Scientist: The target is 5-carboxymethyl-2-hydroxymuconate isomerase from Francisella.

Target sequence: MPTIKIHYTNNINIDDKLELFTENTHQMLVDVIATDIDTCRTLVYPCSQYRVGSSNSEYNAFIQLDIAILPGRSVELRKKLGQILLNDLRKLCKDSSQAIDFRVNVNETDTEFYFGL

Starting minibinder: SGMSAAQWFDIAVEYYVEGDQEHTSLLLKFISALDLQEQIEKRKKAGEGVEKEEKEVEKELERLREALRKLQ

Structure prediction before any mutation:
Amino acid sequence: MPTIKIHYTNNINIDDKLELFTENTHQMLVDVIATDIDTCRTLVYPCSQYRVGSSNSEYNAFIQLDIAILPGRSVELRKKLGQILLNDLRKLCKDSSQAIDFRVNVNETDTEFYFGL
Amino acid sequence: SGMSAAQWFDIAVEYYVEGDQEHTSLLLKFISALDLQEQIEKRKKAGEGVEKEEKEVEKELERLREALRKLQ
Repeated sequence: MPTIKIHYTNNINIDDKLELFTENTHQMLVDVIATDIDTCRTLVYPCSQYRVGSSNSEYNAFIQLDIAILPGRSVELRKKLGQILLNDLRKLCKDSSQAIDFRVNVNETDTEFYFGL
Repeated sequence: SGMSAAQWFDIAVEYYVEGDQEHTSLLLKFISALDLQEQIEKRKKAGEGVEKEEKEVEKELERLREALRKLQ
């Protein structure tokens, strides 16, 4: 079930790193939350229109990872998952010259309202 | 051993930063199993039938402890 959305300002050059990043992230999720790898999904959204902070500086950048997981894991585990993901985002962008704001949200899915085919 | 899940997590982060994939994977699985065991215990105290899940996580923890011991 884990579903990841990654939104980033397209002044961050990461396209050539995303395949390995998502592959490694899915395996990490199998390890951390004991999920079926075949149910992991990641959608990537390069954003062509954005504003970061109070300026139009081309060096200002933003990347946010949102993950939704099934209920049943402790607050502590979910906090640690967020910390791992935040570190992974920083590594993904390590070669960038931009001033990047990194964010991670960890959410639980309400299973009564989550449908699929 | 008597280490908490938080102490194990800090060790896993060090291996993760150093790029030691085998140690990191085992430690993350161990932390996950400890967390699941705690949640199963809470559900058991709340009156849920968790006997199969409890046995499965105990078996997984035994396997992981052995694997971690071999890496030390």

Nothing here is measured: structures and outcomes alike are computed predictions.

What's the binding outcome of glutamate in place of the binder's Asp35, on helix 2?

Colleague: A predicted reduction. Neither version is placed reliably on the target, so contacts can't explain it. The starting design remains the current lead.

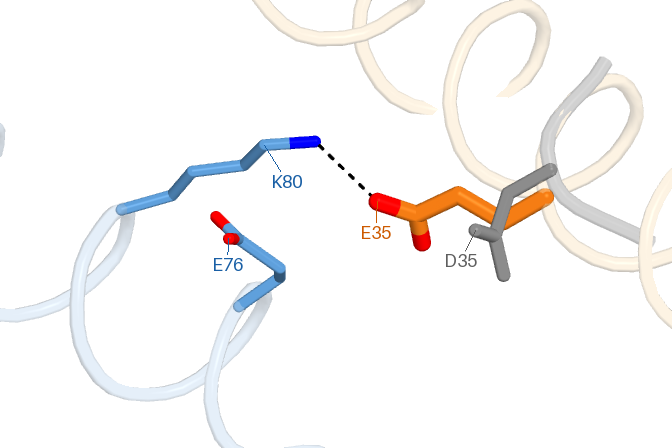
Glutamate (orange) in place of Asp35 (gray), with target Glu76 and Lys80 (blue) and the old binder overlaid on the new pose. Throughout, dashed lines are the polar contacts of just the one model drawn; a bond that most other predictions lack is treated as absent in the text.

Scientist: With tyrosine in place of Ala6, on helix 1, is the complex more or less stable?

Colleague: Less stable, as modelled, again without a trustworthy binding position. Ala6 stays.

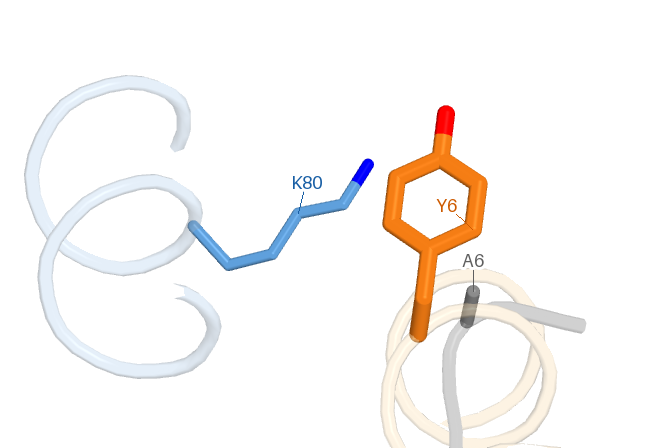
Tyrosine in place of Ala6, with target Lys80.

Scientist: Is glutamine in place of Asp35 favourable for binding?

Colleague: No, it's predicted to be unfavourable. It removes a charge, but the docking is too uncertain to interpret.

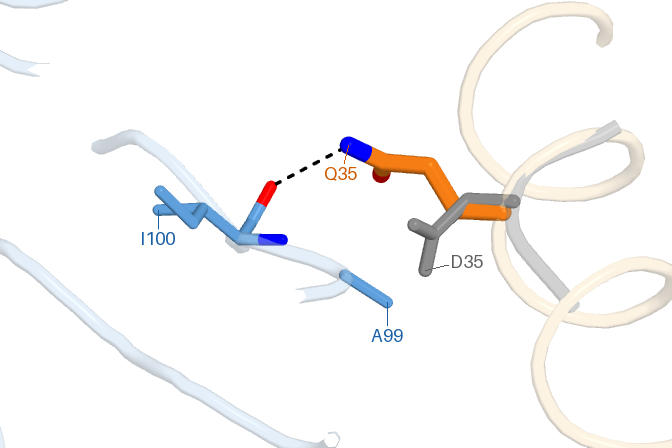
Glutamine in place of Asp35, with target Ala99 and Ile100 and the old binder overlaid on the new pose.

Scientist: How does lysine in place of Ser32, on helix 2, affect the bound state?

Colleague: The computed bound state is destabilised. There is still no dependable interface to show why.

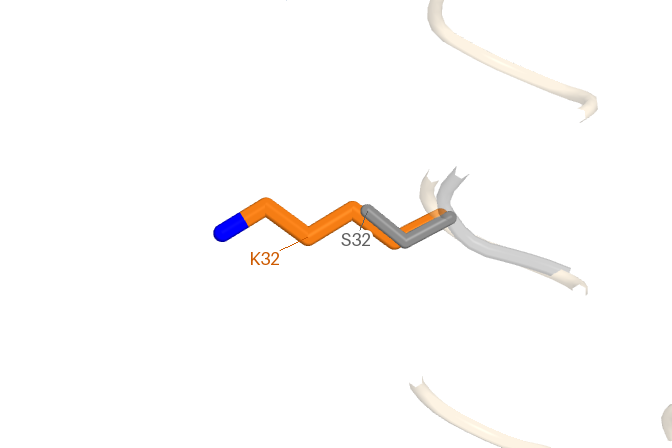
Lysine in place of Ser32, with the old binder overlaid on the new pose and no target residue nearby.

Scientist: Rate leucine in place of Ile31, on the same helix.

Colleague: Most likely harmful to predicted binding. Placement remains unresolved, and the starting design is still the current lead.

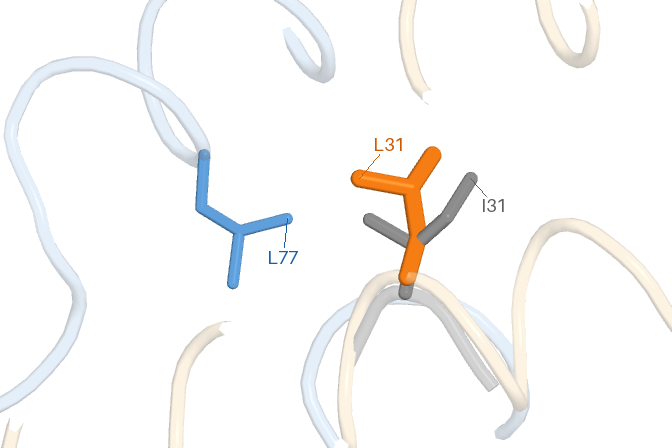
Leucine in place of Ile31, with target Leu77.

Scientist: What comes of phenylalanine in place of Leu28, also on helix 2?

Colleague: A large predicted improvement. The binder now takes a definite position, with Phe28 against the target's Met28, Asp31, Val32 and Ile84. The broad ring probably covers this mostly hydrophobic patch better than leucine can. This becomes the current lead.

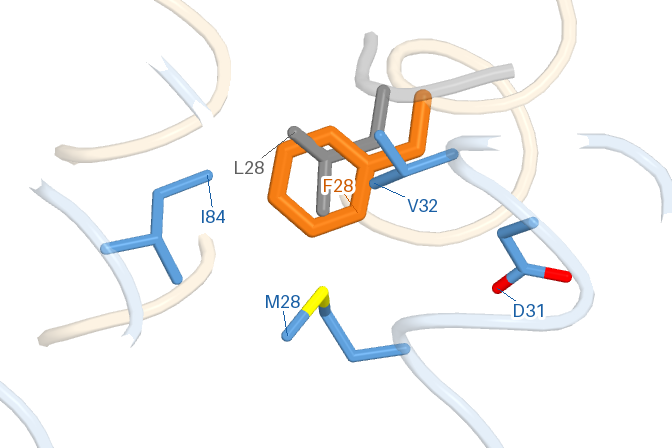
Phenylalanine in place of Leu28, with target Met28, Asp31, Val32 and Ile84.

Scientist: Would glutamate in place of Leu36, further along helix 2, make the complex more or less stable?

Colleague: Far less stable, in the prediction. Leu36 only grazes the target's Arg73, yet with glutamate the docking becomes uncertain. That faint contact doesn't explain so large a loss.

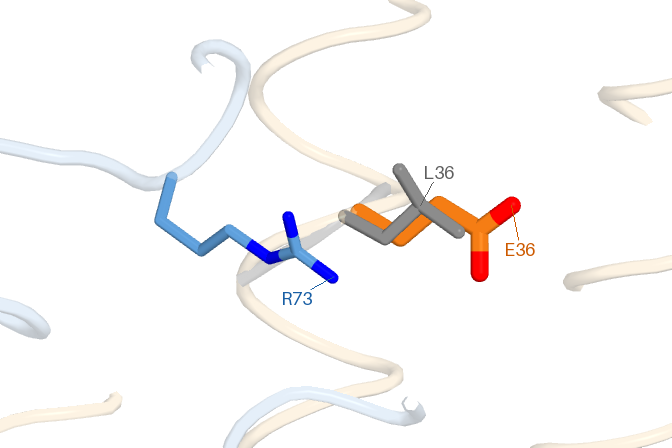
Glutamate in place of Leu36, with target Arg73.

Scientist: Is alanine in place of Lys70, on helix 3, a favourable step?

Colleague: It's predicted to be about neutral. Neither residue keeps contact with the target, and the current lead retains lysine.

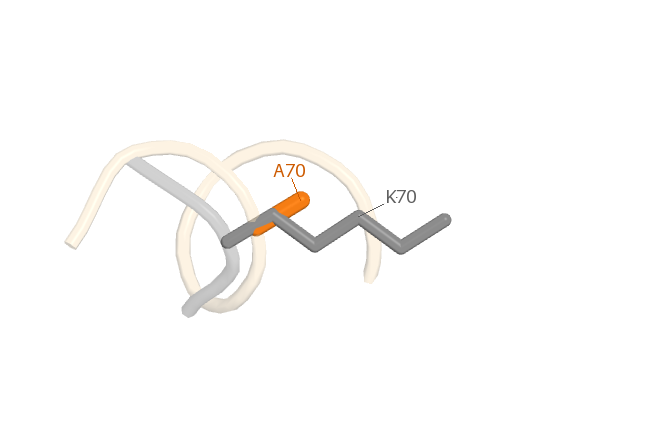
Alanine in place of Lys70, with no target residue nearby.

Scientist: What does valine in place of Ile31 do to the bound state?

Colleague: It stabilises the modelled complex. Neither side chain consistently touches the target, so contacts don't explain the gain. Val31 joins Phe28 in the current lead.

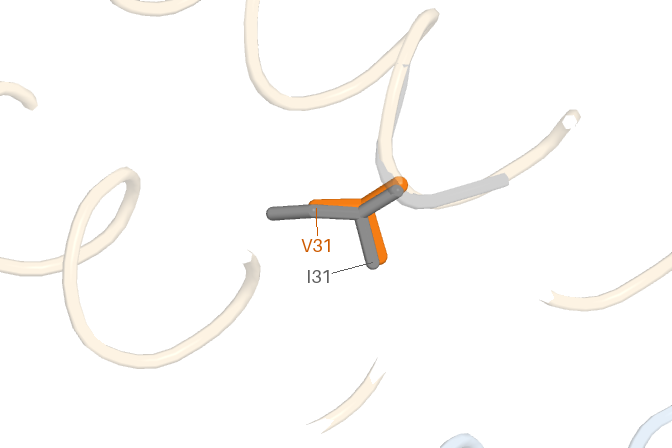
Valine in place of Ile31, with no target residue nearby.

Scientist: Rate lysine in place of Asp35.

Colleague: Very harmful, by prediction. In the current lead, Asp35 forms a salt bridge with the target's Arg73, hydrogen-bonds to its Ser74 through backbone and side chain, and rests against its Leu77. With lysine, the binder has no reliable placement, plausibly because a positive charge now faces the arginine.

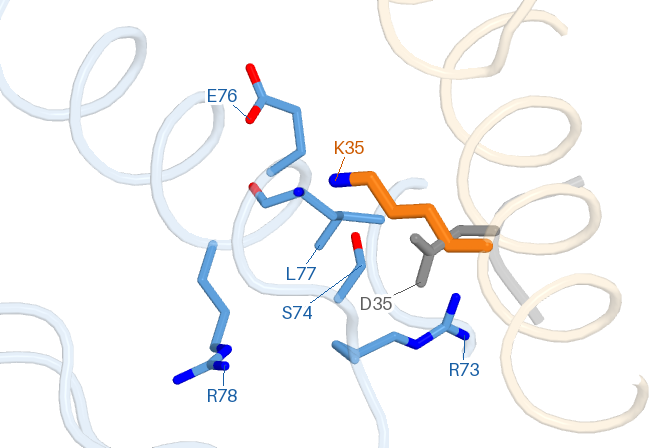
Lysine in place of Asp35, overlaid on the earlier pose, with target Arg73, Ser74, Glu76, Leu77 and Arg78.

Scientist: What's the outcome of arginine in place of Tyr16, on helix 1?

Colleague: An improvement in expected binding. Tyrosine lies against the target's Ile84 and Asp88, hydrogen-bonding to the latter. Arginine keeps the Ile84 contact and forms a salt bridge with Asp88. That pairing seems to outweigh the binder's Val13 losing touch with Ile84. Arg16 is carried forward.

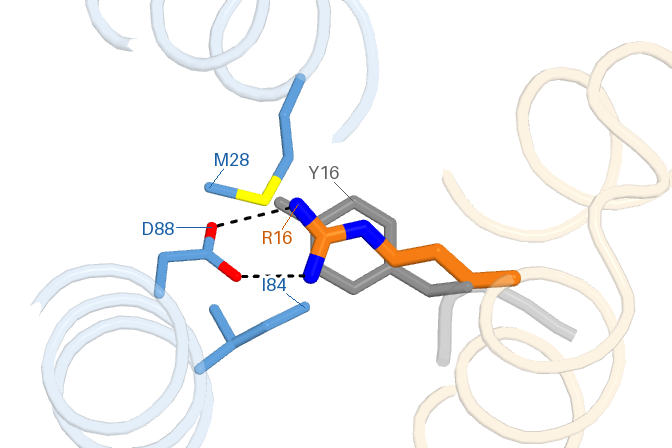
Arginine in place of Tyr16, with target Met28, Ile84 and Asp88.

Scientist: With asparagine in place of Asp35, is the complex more or less stable?

Colleague: Much less stable, as computed. The network with the target's Arg73 and Ser74 gives way to uncertain docking. Asparagine is about aspartate's size but neutral, which suggests the charge matters.

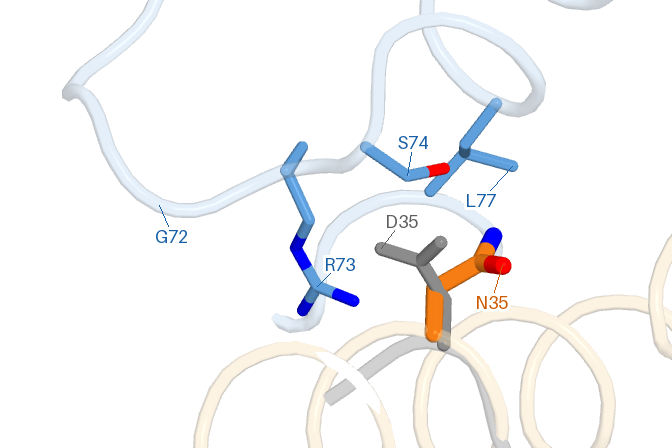
Asparagine in place of Asp35, overlaid on the earlier pose, with target Gly72, Arg73, Ser74 and Leu77.

Scientist: On the current lead, is tyrosine in place of Ala6 favourable?

Colleague: No, predicted binding falls. Alanine just brushes the target's Lys80, whereas tyrosine hydrogen-bonds to its Ser74 and leans on its Glu76 and Leu77. Added contacts needn't improve a design, and these leave the loss unexplained.

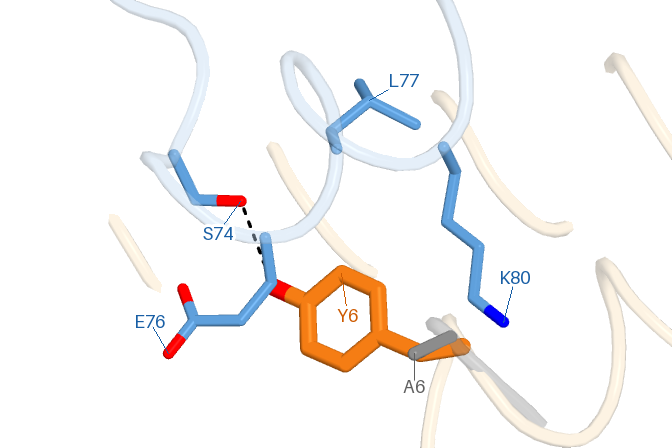
Tyrosine in place of Ala6, with target Ser74, Glu76, Leu77 and Lys80.

Scientist: How does alanine in place of Lys29, on helix 2, affect the bound state?

Colleague: It's strongly destabilised in the prediction. Lys29 lies against the target's Asp31, and with alanine the binder's position is no longer clear. Lysine's reach and positive charge may both help beside that acid, though no salt bridge is modelled.

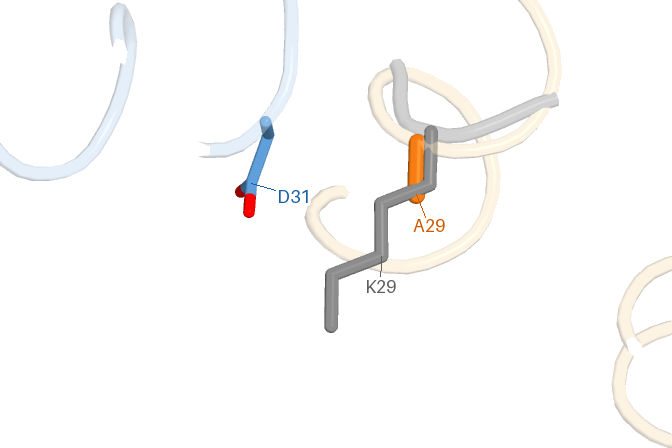
Alanine in place of Lys29, overlaid on the earlier pose, with target Asp31.

Scientist: Rate phenylalanine in place of Arg16.

Colleague: It's expected to be very harmful. The ring touches the target's Ile84 and Asp88, but the salt bridge is gone. Arginine and tyrosine both give Asp88 a polar partner, which is probably what phenylalanine lacks.

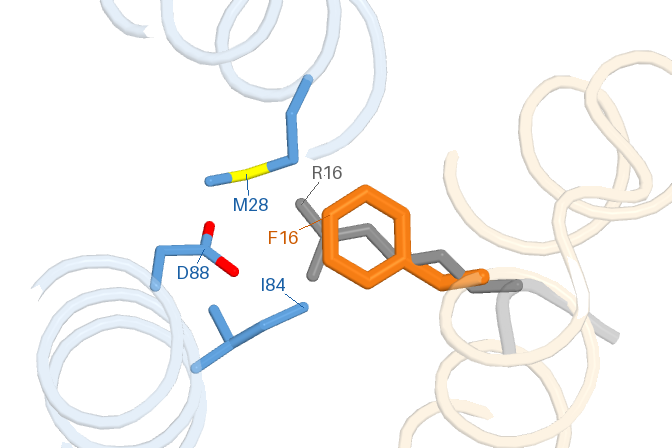
Phenylalanine in place of Arg16, with target Met28, Ile84 and Asp88.

Scientist: What's the binding outcome of tryptophan in place of Ser32?

Colleague: A large predicted reduction. Serine nestles against the target's Val32, hydrogen-bonding to that residue's backbone and to target Arg73. Tryptophan keeps the Val32 contacts and presses on target Ile33, Arg73 and Leu77, but loses the hydrogen bonds to Arg73.

Elsewhere, the binder's Phe28 loses target Met28, its Ser25 loses target Asp31, and its Arg16 trades target Ile84 for Met28. The bulk seems to shift the interface, at a cost that new contacts with the target's Gly72 and Ser74 don't repay.

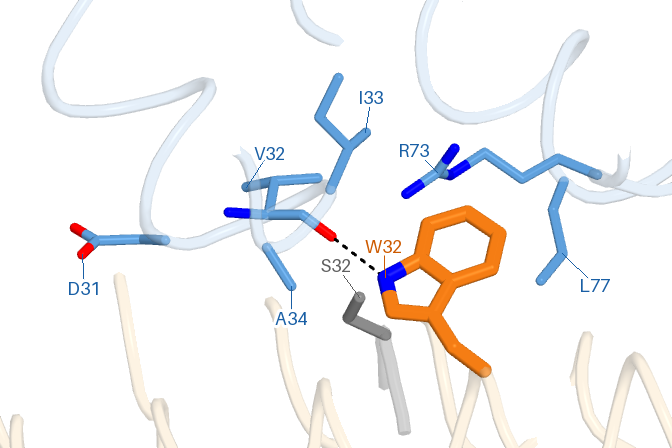
Tryptophan in place of Ser32, with target Val32, Ile33, Arg73 and Leu77.

Scientist: Would tyrosine in place of Ser32 leave the complex more or less stable?

Colleague: Far less stable, as modelled. It exchanges serine's hydrogen bonds for packing against the target's Ile33, Ala34 and Leu77. The binder's Gln39 gains a hydrogen bond to the backbone of target Gly72, but Phe28 loses target Met28, and Asp35 loses its salt bridge and its bond to the target's Ser74 backbone. A large ring here apparently disturbs its neighbours.

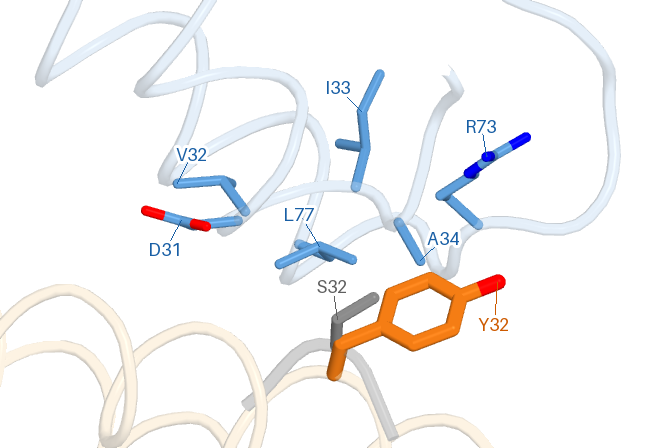
Tyrosine in place of Ser32, with target Val32, Ile33, Ala34, Arg73 and Leu77.

Scientist: Is serine in place of Ala6 a favourable step?

Colleague: It's roughly neutral for predicted binding. Alanine skims the target's Lys80, and serine only skims that residue and target Glu76. Ala6 stays.

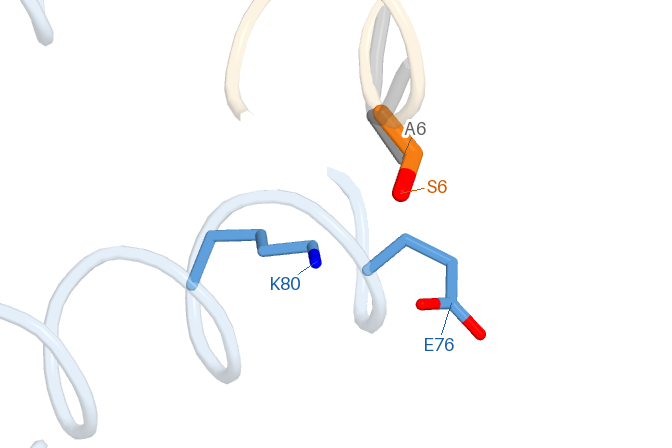
Serine in place of Ala6, with target Glu76 and Lys80.

Scientist: Which design is best overall?

Colleague: The one with phenylalanine in place of Leu28, valine in place of Ile31 and arginine in place of Tyr16. It's predicted to bind far better than the start, with a confidently modelled interface.

Its sequence: SGMSAAQWFDIAVEYRVEGDQEHTSLLFKFVSALDLQEQIEKRKKAGEGVEKEEKEVEKELERLREALRKLQ

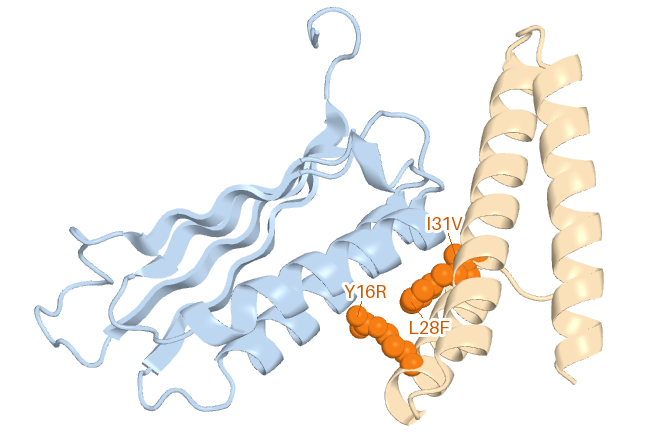
The whole final complex, with the target pale blue, the binder pale orange and side chains that differ from the start as orange spheres.

Scientist: What does this target want from a binder?

Colleague: The predictions favour a hydrophobic centre with matched charges around it. On binder helix 2, aromatic Phe28 covers the target's Met28, Val32 and Ile84. Small, polar Ser32 and short, acidic Asp35 hold the target's loop at Arg73 and Ser74, with Gln39 alongside. Long, basic Lys29 and polar Ser25 meet target Asp31.

On helix 1, they favour arginine at 16, opposite target Asp88. The binder's Phe9 sits against target Val32, Leu77, Lys80 and Ile84, and its Asp10 pairs with that lysine, though no step tests either.

They also prefer valine at binder position 31 and a small residue at 6, for reasons the contacts don't show. They argue against large rings at 32, tyrosine at 6, phenylalanine at 16, alanine at 29, glutamate at 36, and replacing the aspartate at 35.